# Designing a minibinder for a 4Fe-4S dicluster protein

The target is a 4Fe-4S dicluster domain-containing protein from Pseudomonadota.

Target sequence: MSLAASSSRRRGEPDLIHTVIKEPTMAMKIIADECTACGDCKPACPTKSITEKGGVFRIAADTCTECDGDADSPQCLAVCPAGDNCIVYL

Starting binder sequence: QPNMSEEEIILLILIRQLRRRLRRKARRIRRQNRRRGNGGGGEEKFRKQLRRVVRRIVKQQPAPIRNLSPAAVERLTDETFREVMRQ

Folding the sequences together gives this model.
């Protein structure tokens, strides 16, 4: 059992023993083609994860929380006039 | 029981861990959908949402999970859907 690591070479073999599941992303995504550019989603975001540049709105997946701890549901989706067609779970 | 390789055993463990996380994500999505008051057609929308999310989560994983076949990914989606809808 313990002897595989001693001096042995595992060149080219993936080391599956150290592979772990990456936590699923908790984020929303704006579908650009469906966005009306109304801007209501940005102030509704409790984590300030929505930015606007040149009329294009984007959600930063690394800071978005799906409003966990701040609201019962994603507030960007709640205020979006295009609804589920525009703002989806990532 | 067939003799499984170490790699197959690790894959089964990783899939079990993945399934727990998929259920948690799916329950959150379903709860939020129900709070928005969408009507009786909501199961098909939820299944579509779940398929999109499961495909993305699988692709974010290291091998061997990232390399699961499309059929295996669909089975994960179906199992997750059924488990969540049972509650």
């Amino acid at each position: 059992m313990s002897l595989a690591a001693s001096s042995s070479r595992r060149r080219g073999e993936p080391d599956l023993i150290h592979t772990v599941i990456k936590e699923p992303t908790m984020a929303m995504k704006i579908i650009a083609d469906e966005c009306t550019a109304c801007g209501d989603c940005k102030p509704a975001c409790p984590t300030k994860s929505i930015t606007e540049k040149g009329g294009v709105f984007r959600i930063a997946a690394d800071t978005c929380t799906e409003c966990d701890g701040d609201a019962d549901s994603p507030q960007c989706l709640a205020v979006c006039p295009a609804g589920d067609n525009c703002i989806v779970y990532l | 029981q067939p003799n499984m390789s170490e790699e197959e055993i690790i894959l089964l463990i990783l899939i079990r861990q993945l399934r727990r996380r998929l259920r948690r994500k799916a329950r959150r999505i379903r709860r939020q959908n129900r709070r928005r008051g969408n009507g009786g057609g909501g199961e098909e929308k939820f299944r579509k949402q779940l398929r999109r999310v499961v495909r993305r989560i699988v692709k974010q994983q290291p091998a061997p999970i990232r390399n699961l076949s499309p059929a295996a990914v669909e089975r994960l989606t179906d199992e997750t859907f059924r488990e969540v809808m049972r509650q």

All structures and outcomes here are computed predictions rather than measurements, and the real proteins may behave differently.

## The polar face of the binder's first helix

What happens with tyrosine in place of the binder's Arg28? The variant is predicted to bind much more weakly. Arginine lies against the target's Met26, forms salt bridges with Glu66 and Asp68, and hydrogen-bonds to the Glu66 backbone. With tyrosine, the binder cannot be placed reliably, probably because a neutral ring cannot pair with those acids.

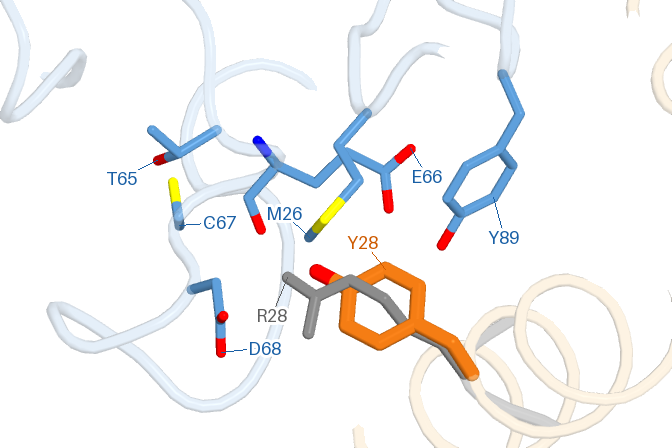
Tyrosine (orange) in place of Arg28 (gray), overlaid on the parent's pose, with target residues in blue, including Met26, Glu66 and Asp68. The close-ups each come from a single predicted structure, whose polar contacts are dashed; the discussion ignores those that don't recur across predictions.

How does serine fare in place of Gln32? Predicted binding is about the same, and the swap is not kept. Serine preserves the hydrogen bond to the target's Tyr89 but gives up packing against Ser73, Pro74 and Tyr89. That packing may be dispensable, though distant contacts also change: binder Gln17 gains a hydrogen bond to the target's Thr19 backbone, while binder Ile10 leaves target Leu16.

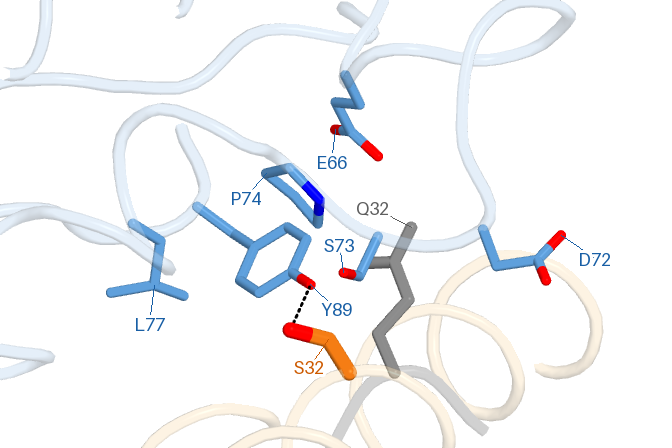
Serine in place of Gln32, near the target's Ser73, Pro74 and Tyr89.

And alanine in place of Lys25? This brings a large predicted loss. Lysine pairs with the target's Glu66 and hydrogen-bonds to its Thr25 backbone. A methyl side chain can do neither, which may explain why no dependable complex emerges.

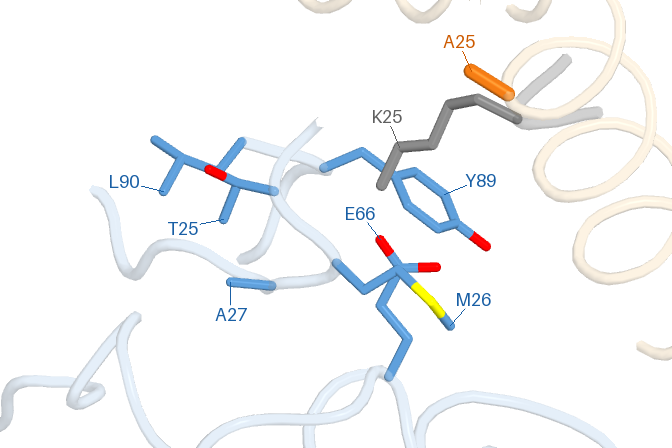
Alanine in place of Lys25, overlaid on the parent's pose beside target Thr25 and Glu66.

## Around the target's Lys22 and Tyr89

What does tyrosine do in place of Gln61, in a binder loop? The variant is far inferior by the score. Glutamine rests against the target's Ile21 and Lys22 and hydrogen-bonds to the Lys22 backbone. Tyrosine leaves the binding arrangement uncertain; its bulky ring may be unable to reproduce the slender amide's fit.

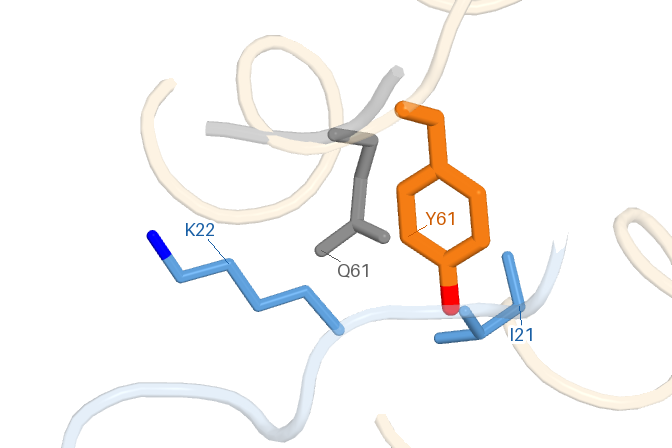
Tyrosine in place of Gln61, overlaid on the parent's pose beside target Ile21 and Lys22.

What would you expect from leucine in place of Gln49, on the second helix? Predicted binding is much weaker. Glutamine only grazes the target's Tyr89, yet the leucine variant has no trustworthy placement. So faint a contact does not explain the result.

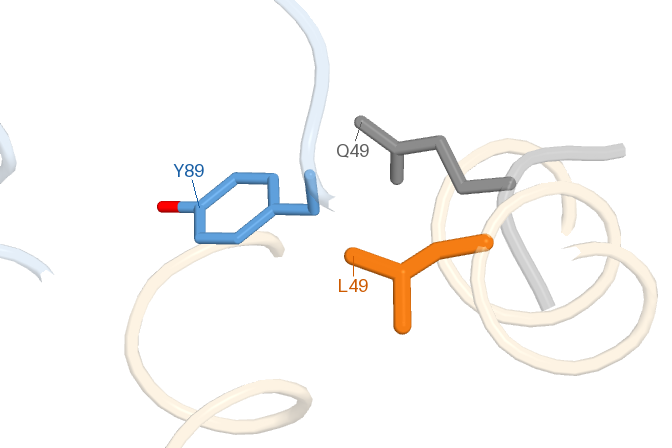
Leucine in place of Gln49, with the target's Tyr89.

How about leucine in place of Ile29? The predicted loss is large. Isoleucine sits against the target's Tyr89, whereas leucine yields no convincing complex. The two side chains share size and hydrophobicity but branch differently, so shape probably matters here.

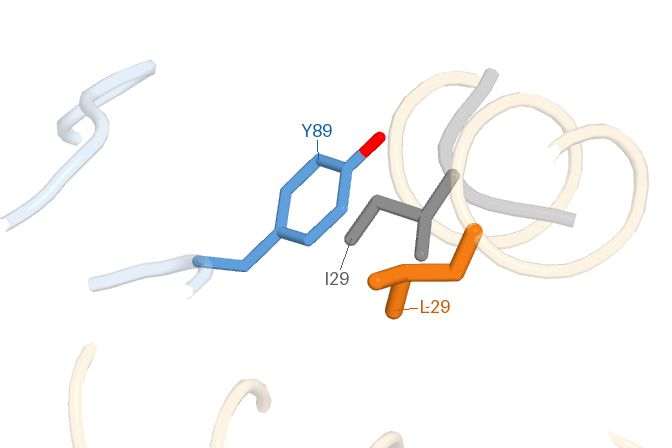
Leucine in place of Ile29, beside the target's Tyr89.

## The target's loop from Thr19 to Pro24

What follows from glutamine in place of the binder's Leu14? The variant is predicted to bind far more weakly. Leucine covers the target's Thr19, Val20 and Ile21, and with glutamine the binder's position becomes doubtful. A polar amide is presumably a poor partner for this largely nonpolar patch.

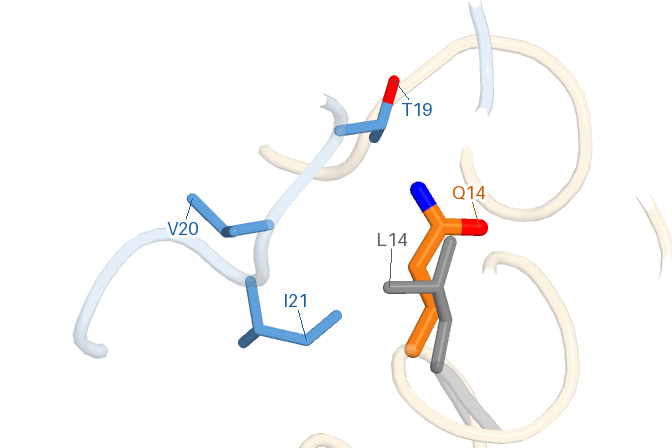
Glutamine in place of Leu14, overlaid on the parent's pose beside target Thr19, Val20 and Ile21.

One helical turn along, what about lysine in place of Leu18? By the score it is far inferior, so the starting design remains the parent sequence. Leucine leans on the target's Ile21, while the lysine variant cannot be positioned with confidence. Bringing a charge against that hydrocarbon side chain is likely to be costly.

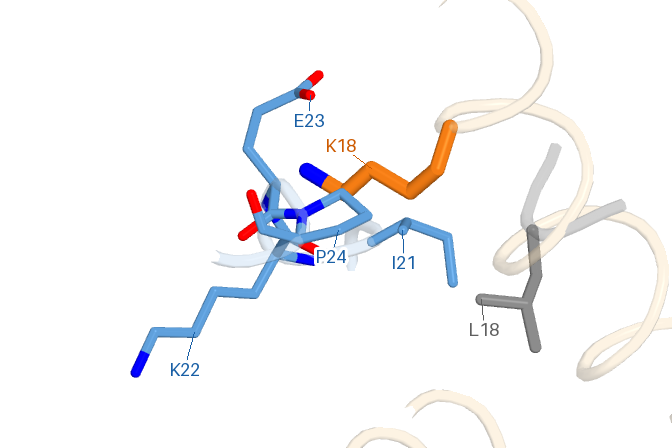
Lysine in place of Leu18, overlaid on the parent's pose beside target Ile21 through Pro24.

What does phenylalanine do in place of Ile57? It gives a large predicted gain, and this variant becomes the parent sequence. Isoleucine meets the target's Pro24; the ring reaches Glu23 as well, suggesting that a broader surface fits this loop better. Elsewhere, binder Lys25 gains contact with target Pro24 and a hydrogen bond to the Leu90 backbone. Binder Gln49 settles against target Tyr89, although binder Leu14 loses target Val20.

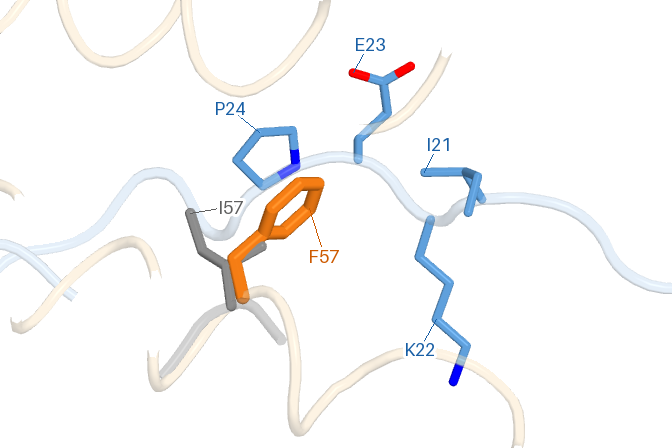
Phenylalanine in place of Ile57, with the target's Ile21, Lys22, Glu23 and Pro24.

## The target's C-terminal region

What if a charge is reversed, with glutamate in place of the binder's Arg36? Predicted binding is essentially unchanged, and the parent sequence stands. Arginine contacts the target's Ser73 and Leu77 and forms a salt bridge with Asp84. Glutamate merely brushes Ser73, Leu77 and Ala78, and binder Leu18 loses target Ile21. Apparently, not every modelled salt bridge contributes much.

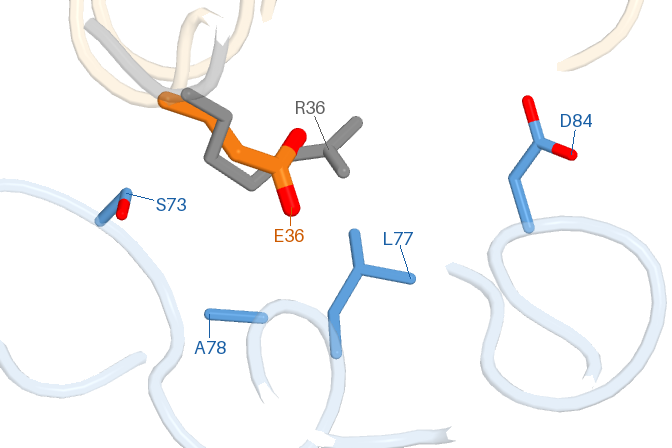
Glutamate in place of Arg36, near the target's Ser73, Leu77, Ala78 and Asp84.

And glutamate in place of Arg52? This variant is inferior by the score and is set aside. Arginine lies against the target's Val88, but glutamate finds no lasting partner. Binder Gln49 also loses target Tyr89, and the backbone of binder Gln60 loses a hydrogen bond to target Lys22. Arginine's reach or charge may help seat the second helix.

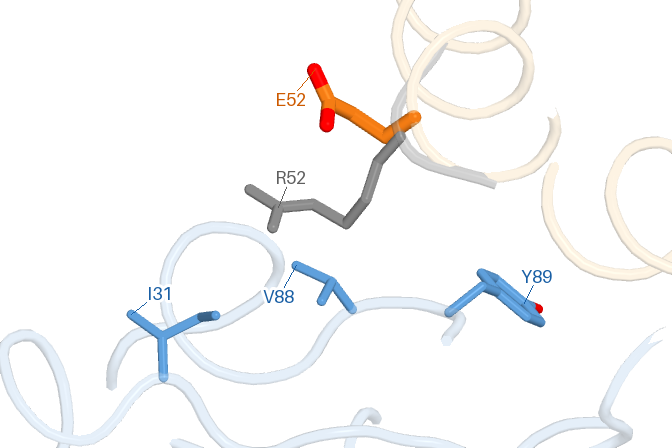
Glutamate in place of Arg52, with the target's Ile31, Val88 and Tyr89.

How does histidine fare in place of Arg56? The variant is predicted to bind more tightly, and the swap joins Phe57 in the parent sequence. Histidine keeps arginine's contact with the target's Leu90 and adds Thr25. Its compact ring may nestle between them more readily than a long, flexible chain.

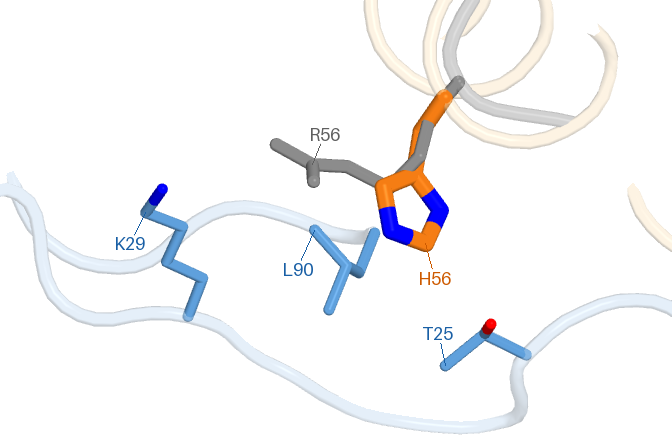
Histidine in place of Arg56, near the target's Thr25, Lys29 and Leu90.

## Along the binder's first helix

What comes of asparagine in place of Ile10? A large predicted loss follows. In this parent, isoleucine touches the target's Leu16 and Ile17; with asparagine, no reliable arrangement appears. The short polar side chain probably cannot sustain that hydrophobic cluster.

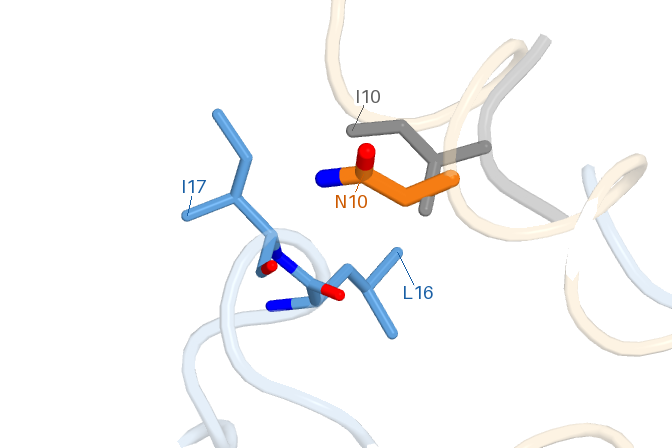
Asparagine in place of Ile10, overlaid on the parent's pose beside target Leu16 and Ile17.

With Phe57 and His56 present, how does leucine fare in place of Ile29? It is again far inferior by the score. Isoleucine still meets the target's Tyr89, and leucine again leaves the complex uncertain. The apparent preference for isoleucine's shape holds in both backgrounds.

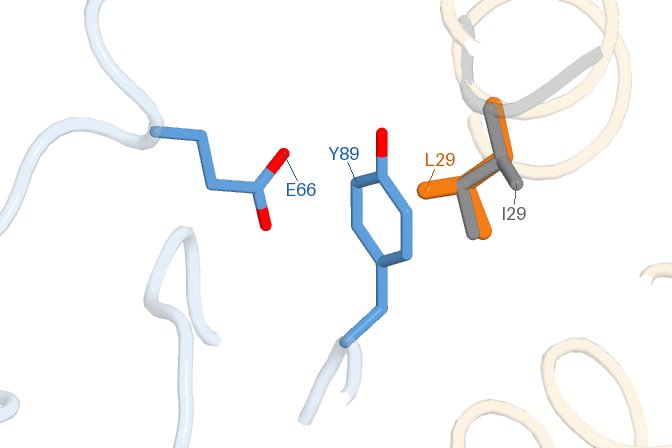
Leucine in place of Ile29, overlaid on the parent's pose beside target Glu66 and Tyr89.

And alanine in place of Lys25, in this same parent? Much weaker binding is predicted once more. Lysine now touches the target's Pro24, hydrogen-bonds to the Thr25 and Leu90 backbones, and pairs with Glu66. Alanine gives no dependable placement, consistent with lysine tying the binder to separate stretches of the target chain.

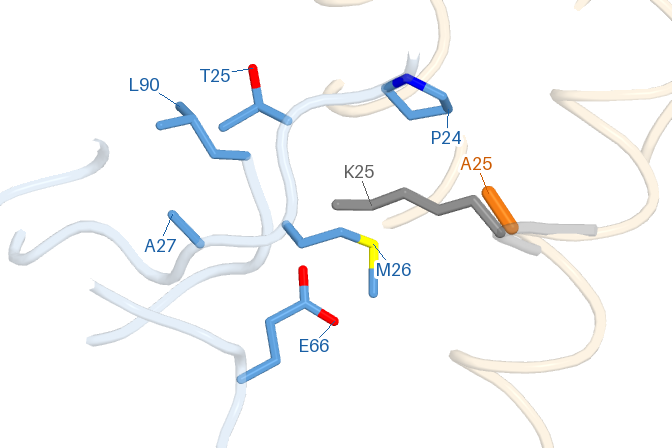
Alanine in place of Lys25, overlaid on the parent's pose beside target Pro24, Thr25, Glu66 and Leu90.

What happens with serine in place of Leu14? The predicted loss is large, and the parent sequence stays. Leucine contacts the target's Thr19 and Ile21, while serine keeps only Ile21. The binder shifts, and its Ile10 loses target Ile17. Together with the glutamine result, this suggests that position 14 needs nonpolar bulk.

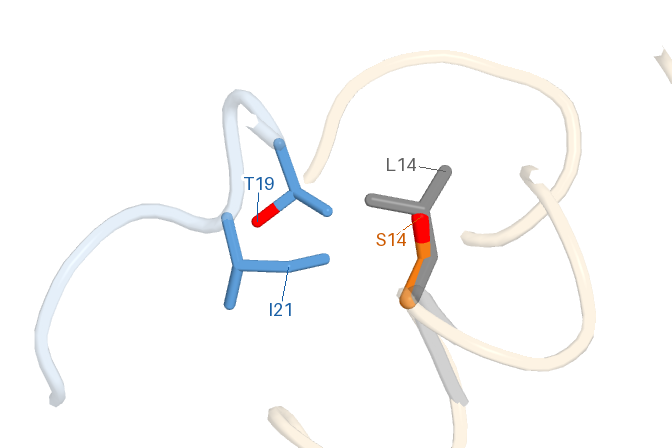
Serine in place of Leu14, with the parent overlaid on the variant's pose beside target Thr19 and Ile21.

What about methionine in place of Leu18? It is superior by the score and is carried forward. Both side chains rest on the target's Ile21, and binder Gln61 loses its own contact there, so the contacts do not explain the gain. Methionine is flexible and, unlike lysine, uncharged, which may permit a more comfortable fit.

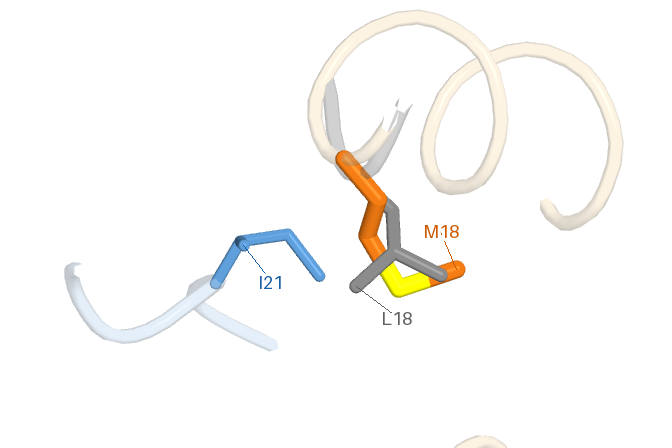
Methionine in place of Leu18, beside the target's Ile21.

## The whole interface

The best design combines methionine in place of Leu18, histidine in place of Arg56 and phenylalanine in place of Ile57. It is predicted to bind much more tightly than the starting design.

Final binder sequence: QPNMSEEEIILLILIRQMRRRLRRKARRIRRQNRRRGNGGGGEEKFRKQLRRVVRHFVKQQPAPIRNLSPAAVERLTDETFREVMRQ

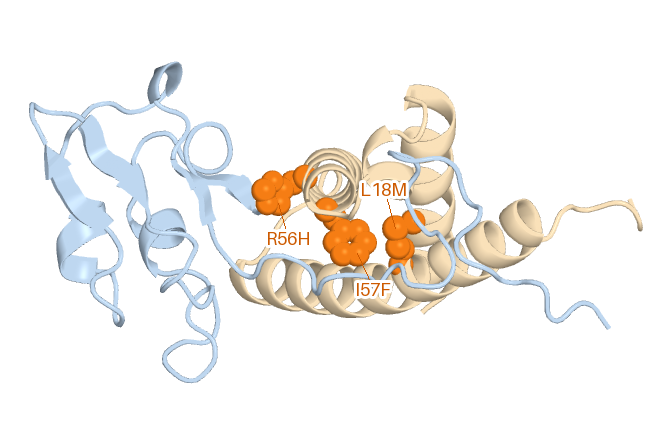
The final complex, with the target pale blue, the binder pale orange, and the binder's Met18, His56 and Phe57 side chains as orange spheres.

The predictions favor a first helix with two kinds of surface. Hydrophobic Ile10, Leu14 and Met18 cover the target's loop from Leu16 to Ile21, while positively charged Lys25 and Arg28 engage its acidic Glu66 and Asp68 region and nearby backbone. Next to them, binder position 29 favors isoleucine against target Tyr89.

On the second helix, they favor an aromatic ring at position 57 against target Glu23 and Pro24, histidine at 56 beside target Thr25 and Leu90, and keeping Gln49 and Arg52. The following binder loop favors glutamine at 61 for its hydrogen bond to the target's backbone. Binder positions 32 and 36 tolerate the swaps tried.

The predictions argue against polar side chains at binder positions 10 and 14, lysine at 18, loss of positive charge at 25 or 28, leucine at 29 or 49, glutamate at 52, and tyrosine at 61.